# Editing a minibinder against a Fusobacterium protein

Our target is a DUF739 domain-containing protein from Fusobacterium.

Target sequence: MINIDKLNGKIAENRLTREKLAKAMGISARGLSLKLKKGIFNNIEIEKLVQILKIENPMEIFFENFMS

Starting binder: SATKRFAREKVGEVESMTYDELRKSFEELVKIIERDLAKVGGDEKERDMLEESIQPADSLLAMMSIFGPAGLPIHKELATQILNAIINA

Structure prediction before any mutation:
């Protein structure tokens, strides 16, 4: 599953508000807030998150349950 | 369900797939899951399985895009785990 705590850490590390991140992803701020609450992103959105947030180890965020 | 039937068909084929075949298979899997979710009524077990399966499938597609064909052995390992989780749900 997605590690939302680590994802939120990356957002803060990049000094982005949810509104600014949503704009960069091409979605509404409300839509992003719901996705973050539920931990649900499609593959295109995951690609954008990795790119925008400069995530170096995306497996630990997007495959938490499968890395055991 | 169509999702489980697809997973049963594909799991034995994963080891022989090219990168393009694996990617195409998981793109189709996501579409099948979405169709099953749109049709699921009050079957709580099926809804839970579908909701729990779509995220790993999308995560795998994203990882395949990011790491490319060089990551194919890892992509196959994750694909097998995802398909088995669907089959056994």
């Amino acid at each position: 599953m997605i590690n939302i705590d680590k994802l939120n850490g990356k957002i803060a590390e990049n000094r982005l508000t949810r509104e600014k991140l949503a704009k960069a992803m091409g979605i509404s701020a409300r839509g992003l807030s719901l996705k973050l609450k539920k931990g649900i992103f499609n593959n295109i959105e995951i690609e954008k998150l990795v790119q925008i947030l400069k995530i170096e180890n995306p497996m630990e965020i997007f495959f938490e349950n499968f890395m055991s | 369900s169509a999702t489980k039937r697809f997973a049963r068909e594909k799991v034995g084929e994963v080891e022989s797939m090219t990168y393009d075949e694996l990617r195409k298979s998981f793109e189709e899997l996501v579409k099948i899951i979405e169709r099953d979710l749109a049709k699921v009524g009050g079957d709580e077990k099926e809804r839970d399985m579908l909701e729990e399966s779509i995220q790993p499938a999308d995560s795998l597609l994203a990882m395949m895009s990011i790491f490319g064909p060089a990551g194919l052995p890892i992509h196959k390992e994750l694909a097998t785990q995802i398909l088995n989780a669907i089959i056994n749900a």

Every structure and every effect on binding here is a computational prediction, not a measurement.

(1) We begin by editing the binder: E to D at position 52, A to Y at position 62 and I to V at position 74. Only A62 steadily touches the target, at N43 and I46. These edits likely make a far looser binder than the starting design, our baseline. No reliable complex emerges, perhaps because tyrosine cannot fit where alanine sits.

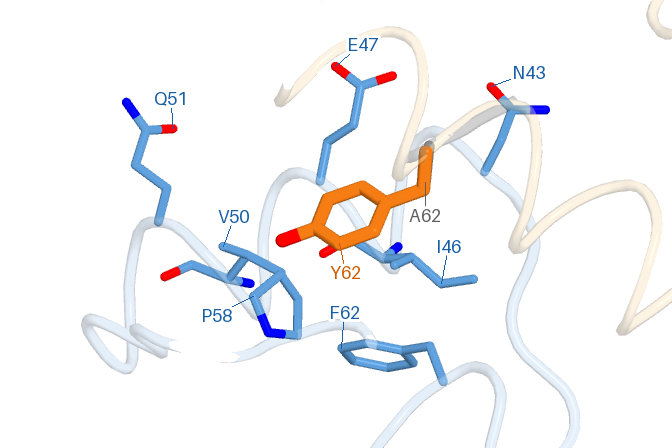
A to Y at position 62, overlaid on the baseline pose near target N43 and I46, with the old side chain gray, the new orange and the target blue. Only one of the repeated predictions is pictured each time, with dashes for its possible hydrogen bonds; the text follows the consensus of the predictions, so the two can differ.

(2) Next come D to Q at position 58, S to I at position 59 and F to P at position 67. D58 hydrogen-bonds to target N43, S59 bonds to the backbone of target F62, and F67 touches target P58. Binding probably deteriorates. I59 reaches more hydrophobic surface but loses the hydrogen bond, Q58 bonds only to the backbone of target N43, and P67 makes no lasting contact. Any of these losses could matter.

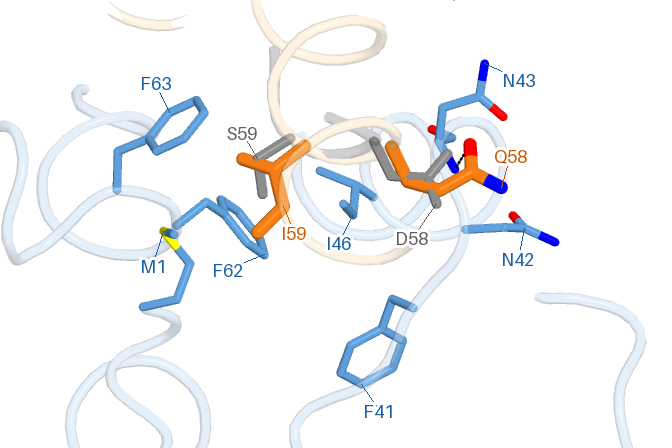
S to I at position 59 and D to Q at position 58, near target N43 and F62.

(3) Now take E to R at position 52, which has no steady partner, and L to V at position 61, which rests on target N43. Predicted binding is higher, so this candidate becomes the baseline. V61 keeps that contact and R52 finds none, leaving the gain unexplained.

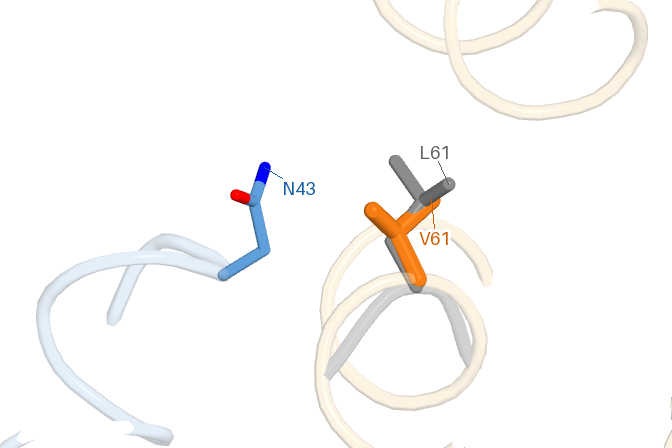
L to V at position 61, beside target N43.

(4) We try D to L at position 58 and S to D at position 59, replacing the hydrogen-bond partners of target N43 and F62. The short version: likely much worse binding. The binder cannot be placed with confidence. One plausible cost is burying aspartate's charge against target F62 and F63.

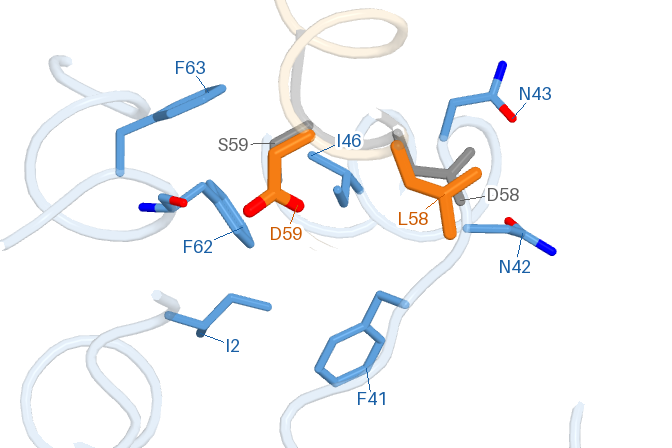
D to L at position 58 and S to D at position 59, near target N43, F62 and F63.

(5) This candidate carries S to P at position 59, L to I at position 60 and M to R at position 63. All the old residues touch target F63, and M63 also meets target P58, M59 and F62. The expected effect on affinity is strongly detrimental. There is no dependable pose; proline may disrupt the binder's third helix, and arginine brings charge to a hydrophobic patch.

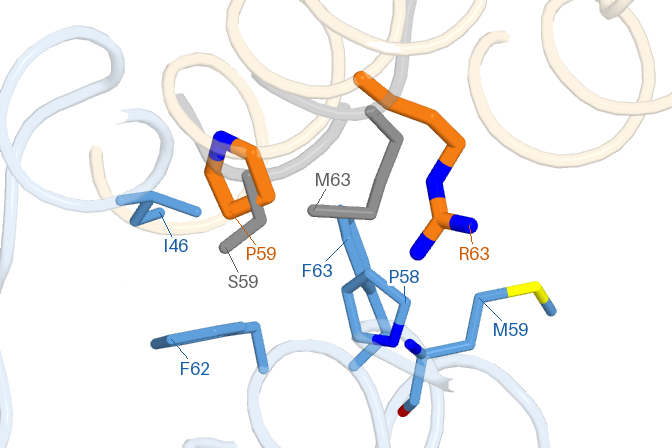
M to R at position 63 and S to P at position 59, near target M59, F62 and F63.

(6) Consider K to E at position 45, P to G at position 56 and D to Q at position 58. K45 has no steady partner, P56 touches target F66, and D58 meets target N42 and N43. As for the consequences, predicted binding improves, and all three edits join the baseline. Q58 keeps the hydrogen bonding to target N43, G56 only grazes the target, and binder A85 now reaches target F66. Removing a proline may relax the helix, though no edit is tested alone.

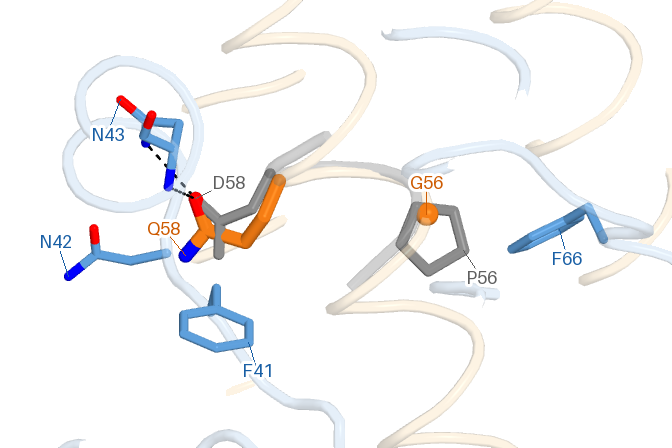
D to Q at position 58 and P to G at position 56, near target N42, N43 and F66.

(7) Next are R to K at position 52, V to A at position 61 and A to L at position 62. In this baseline R52 touches target M1, V61 meets target N43, and A62 sits against target N43 and I46. The result is likely a far looser binder, with no trustworthy pose. As with tyrosine earlier, crowding at position 62 is a reasonable suspicion.

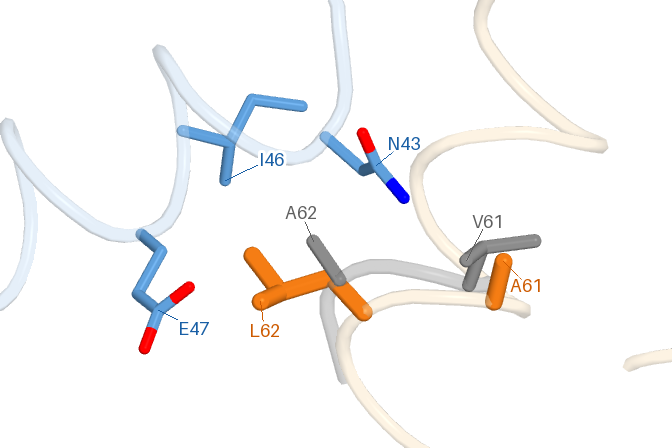
A to L at position 62 and V to A at position 61, near target N43 and I46.

(8) Now we make R to L at position 52 and Q to F at position 55. R52 touches target M1, while Q55 touches target I2 and hydrogen-bonds to the backbone of target F41. Binding probably deteriorates sharply. L52 keeps its contact and F55 lies against target M1, I2 and I40, but the bonds to target F41 and, from binder S59, to target F62 disappear. Extra hydrophobic contact seems a poor substitute for glutamine's anchoring.

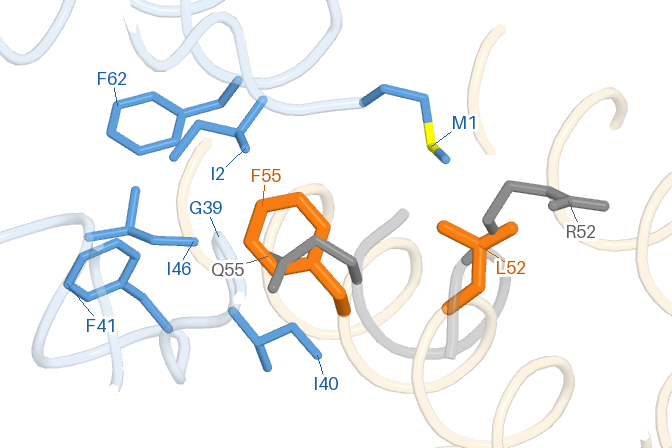
Q to F at position 55 and R to L at position 52, near target M1, I2 and F41.

(9) Here is a single edit, S to A at position 59, removing the hydroxyl that bonds to the backbone of target F62. Predicted binding is about steady, and the baseline stays. A59 still touches target F63, so that hydrogen bond appears dispensable when the replacement is small.

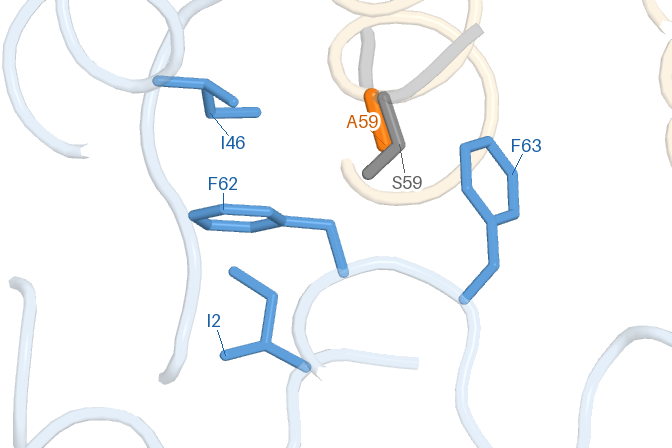
S to A at position 59, beside target F62 and F63.

(10) Take Q to M at position 58, where glutamine touches target N42 and hydrogen-bonds to target N43. In short, binding is likely worse. Methionine lies against the same residues without bonding to them. Its flexible chain may offer too little in return for what it gives up.

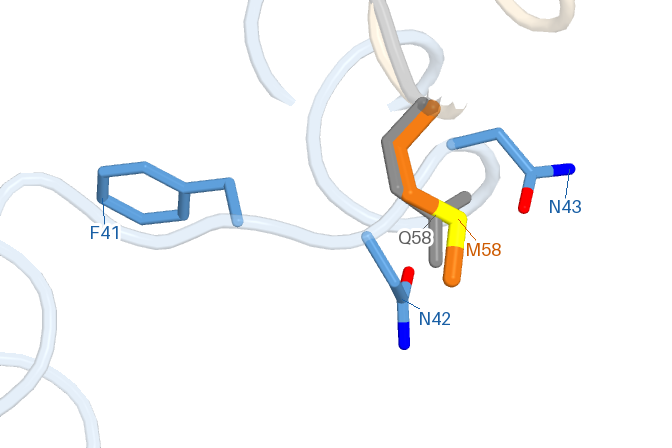
Q to M at position 58, beside target F41, N42 and N43.

(11) This candidate combines E to K at position 51, L to T at position 60 and L to F at position 78. E51 grazes target I40, both leucines touch target F63, and L78 also meets target M59. The expected effect on affinity is detrimental. K51 settles onto target I40 and F78 keeps leucine's partners, but T60 scarcely reaches target F63. Thinner hydrophobic cover there may be the cost.

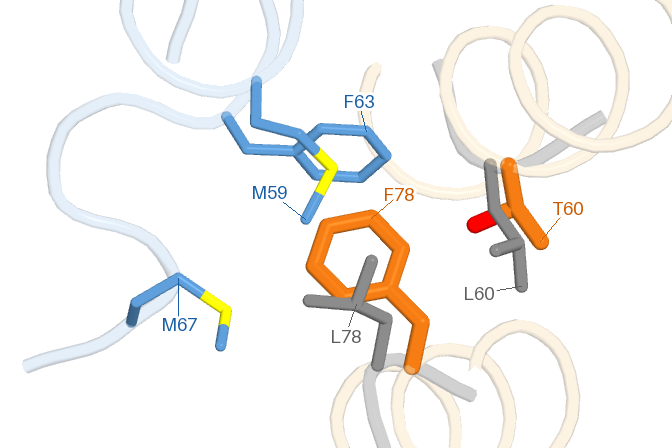
L to F at position 78 and L to T at position 60, near target M59 and F63.

(12) We turn to M to N at position 63 and I to N at position 82. M63 covers the patch around target F62, and I82, on the fourth helix, touches target F63 and F66. The predicted consequence is that binding worsens greatly. No convincing complex forms, plausibly because polar amides suit these aromatic rings poorly.

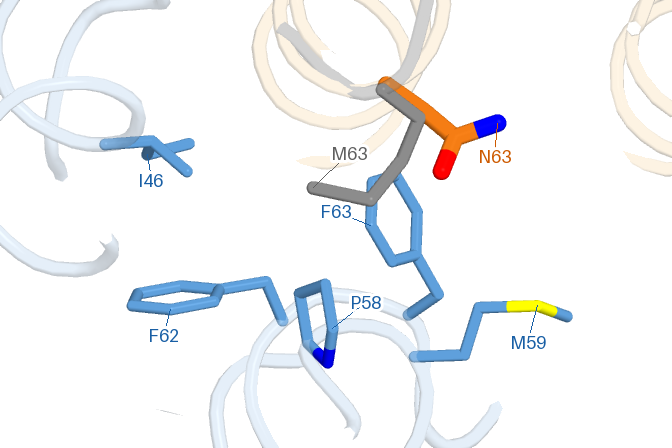
M to N at position 63, near target P58, M59, F62 and F63.

(13) Now we reverse two charges, E to K at position 51 and R to E at position 52, beside target I40 and M1 respectively. The binder is likely neither tighter nor looser, so we keep the baseline. K51 has no steady partner and E52 shifts to target F66, suggesting that this edge tolerates either charge arrangement.

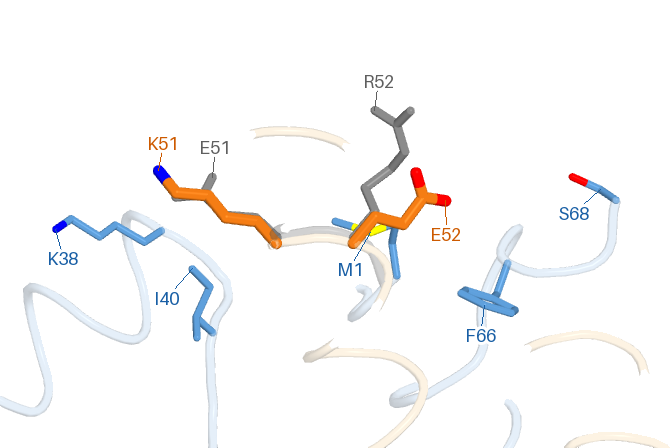
R to E at position 52 and E to K at position 51, near target M1, K38, I40 and F66.

(14) Next come S to R at position 65 and I to R at position 66. S65 hydrogen-bonds to target E47, and I66 rests on target V50. Binding probably deteriorates a great deal. The arginines keep those neighbors, but the hydrogen bond goes, no salt bridge replaces it, and binder M63 loses target F62. Long, charged chains may unsettle the nearby packing.

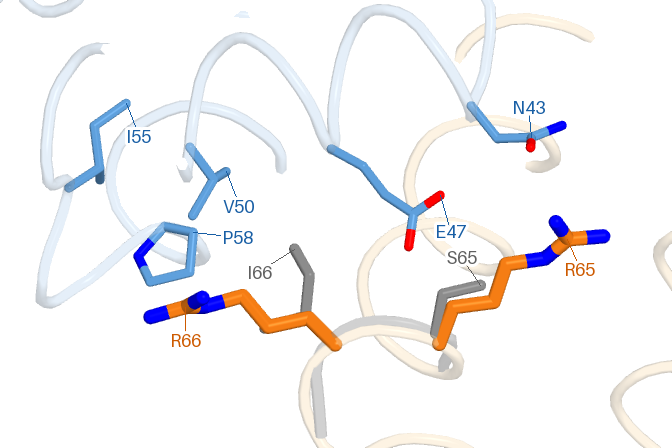
I to R at position 66 and S to R at position 65, near target E47 and V50.

(15) Consider R to L at position 52, M to V at position 63 and I to W at position 82. R52 touches target M1, while M63 and I82 share the hydrophobic surface around target F63. Predicted binding is far lower. L52 holds its contact, but V63 retains only target M59, and W82 only target F66. Valine seems too short, and tryptophan may fit awkwardly.

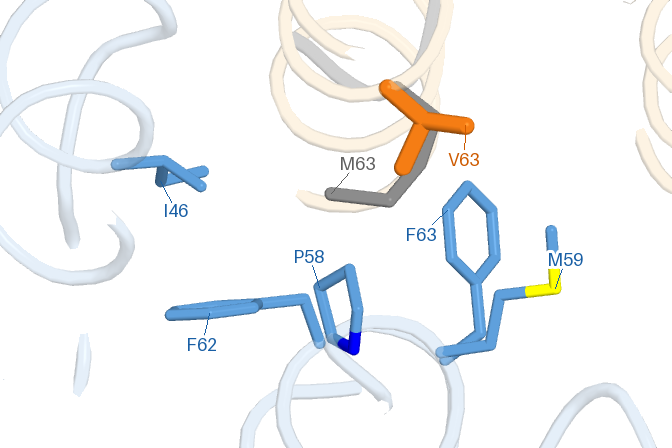
M to V at position 63, near target P58, M59, F62 and F63.

(16) This candidate has A to P at position 62, M to R at position 63 and I to Y at position 66, whose old partners include target I46, F62 and V50 respectively. The short version: likely far worse binding. The pose is too uncertain to read, but a distorted helix and a buried charge are both plausible causes.

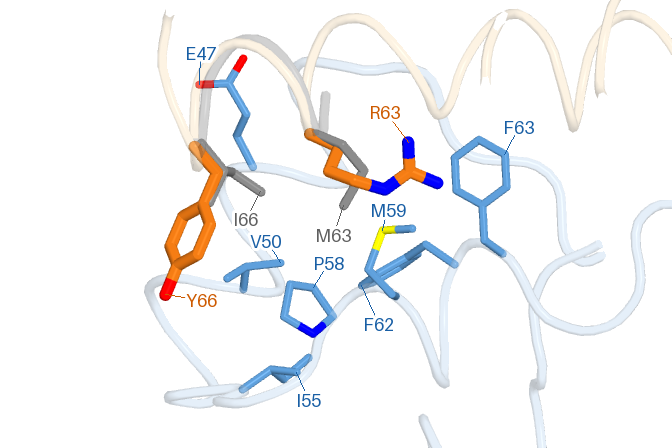
M to R at position 63 and I to Y at position 66, overlaid on the baseline pose near target V50, P58 and F62.

(17) We try Q to Y at position 58, replacing the glutamine that touches target N42 and hydrogen-bonds to target N43. The expected effect on affinity is beneficial, and this becomes the baseline. Y58 gives up the hydrogen bonds and lies against target F41 and N42. Its broad, rigid ring may repay that loss in a way methionine cannot.

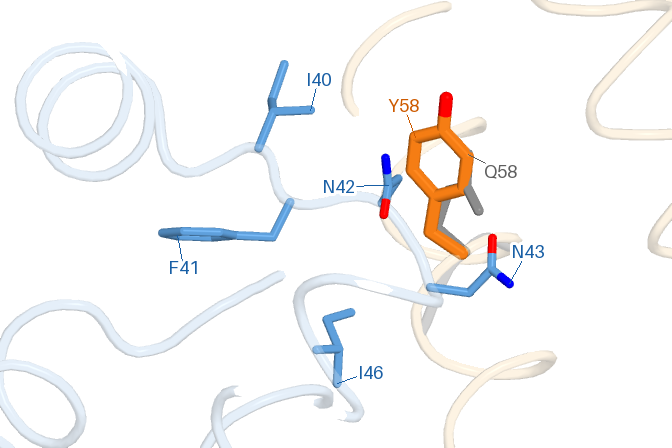
Q to Y at position 58, beside target F41, N42 and N43.

(18) Now take Y to S at position 58 and M to V at position 63. Y58 touches target F41 and N42, and M63 spans target P58, M59, F62 and F63. As a consequence, predicted binding worsens greatly. S58 loses target F41, and V63 loses target P58 and F62. Both smaller side chains probably leave useful surface uncovered.

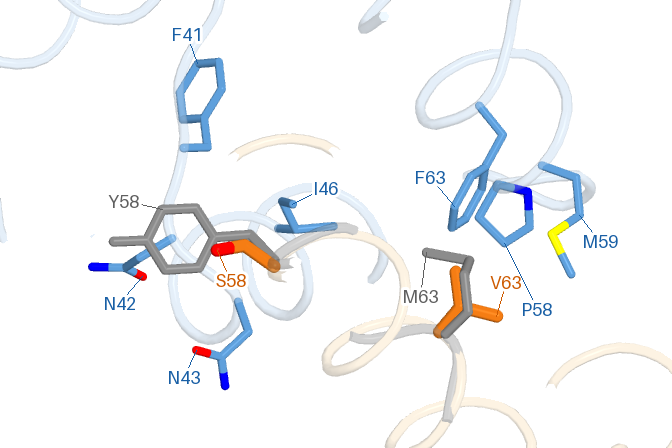
M to V at position 63 and Y to S at position 58, near target F41, N42, M59 and F63.

The best design overall is candidate 17, predicted to bind far better than the start. It carries K to E at position 45, E to R at position 52, P to G at position 56, D to Y at position 58 and L to V at position 61.

Final binder: SATKRFAREKVGEVESMTYDELRKSFEELVKIIERDLAKVGGDEEERDMLERSIQGAYSLVAMMSIFGPAGLPIHKELATQILNAIINA

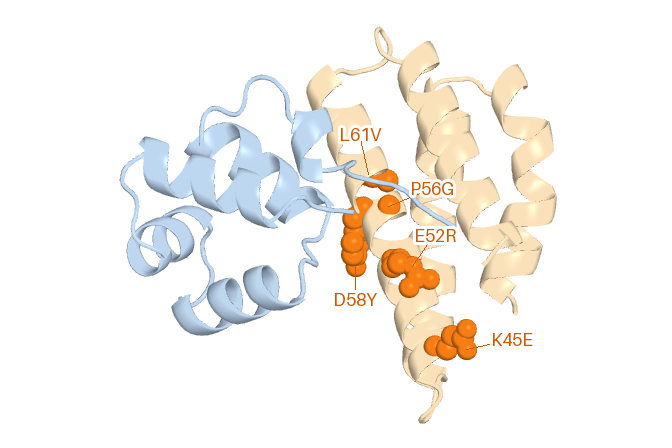
The final complex, with the target pale blue, the binder pale orange and side chains that differ from the start as orange spheres.

So what does this target want? The predictions favor hydrophobic cover over target P58, M59, F62, F63 and F66, supplied by binder M63 with L60, F67, L78 and I82. They also favor tyrosine at binder position 58, the only gain traced to a single edit. Evidence from combined edits supports keeping binder Q55 and S65 for hydrogen bonds to target F41 and E47, a small residue at position 62, and isoleucine at position 66 against target V50. Binder position 59 accepts serine or alanine, and positions 51 and 52 tolerate swapped charges.

The predictions disfavor designs that shorten binder M63 or make it polar, enlarge position 62, put charge at positions 59, 65 or 66, or add proline to the third helix. Each of those edits comes with others, so its individual cost remains an inference.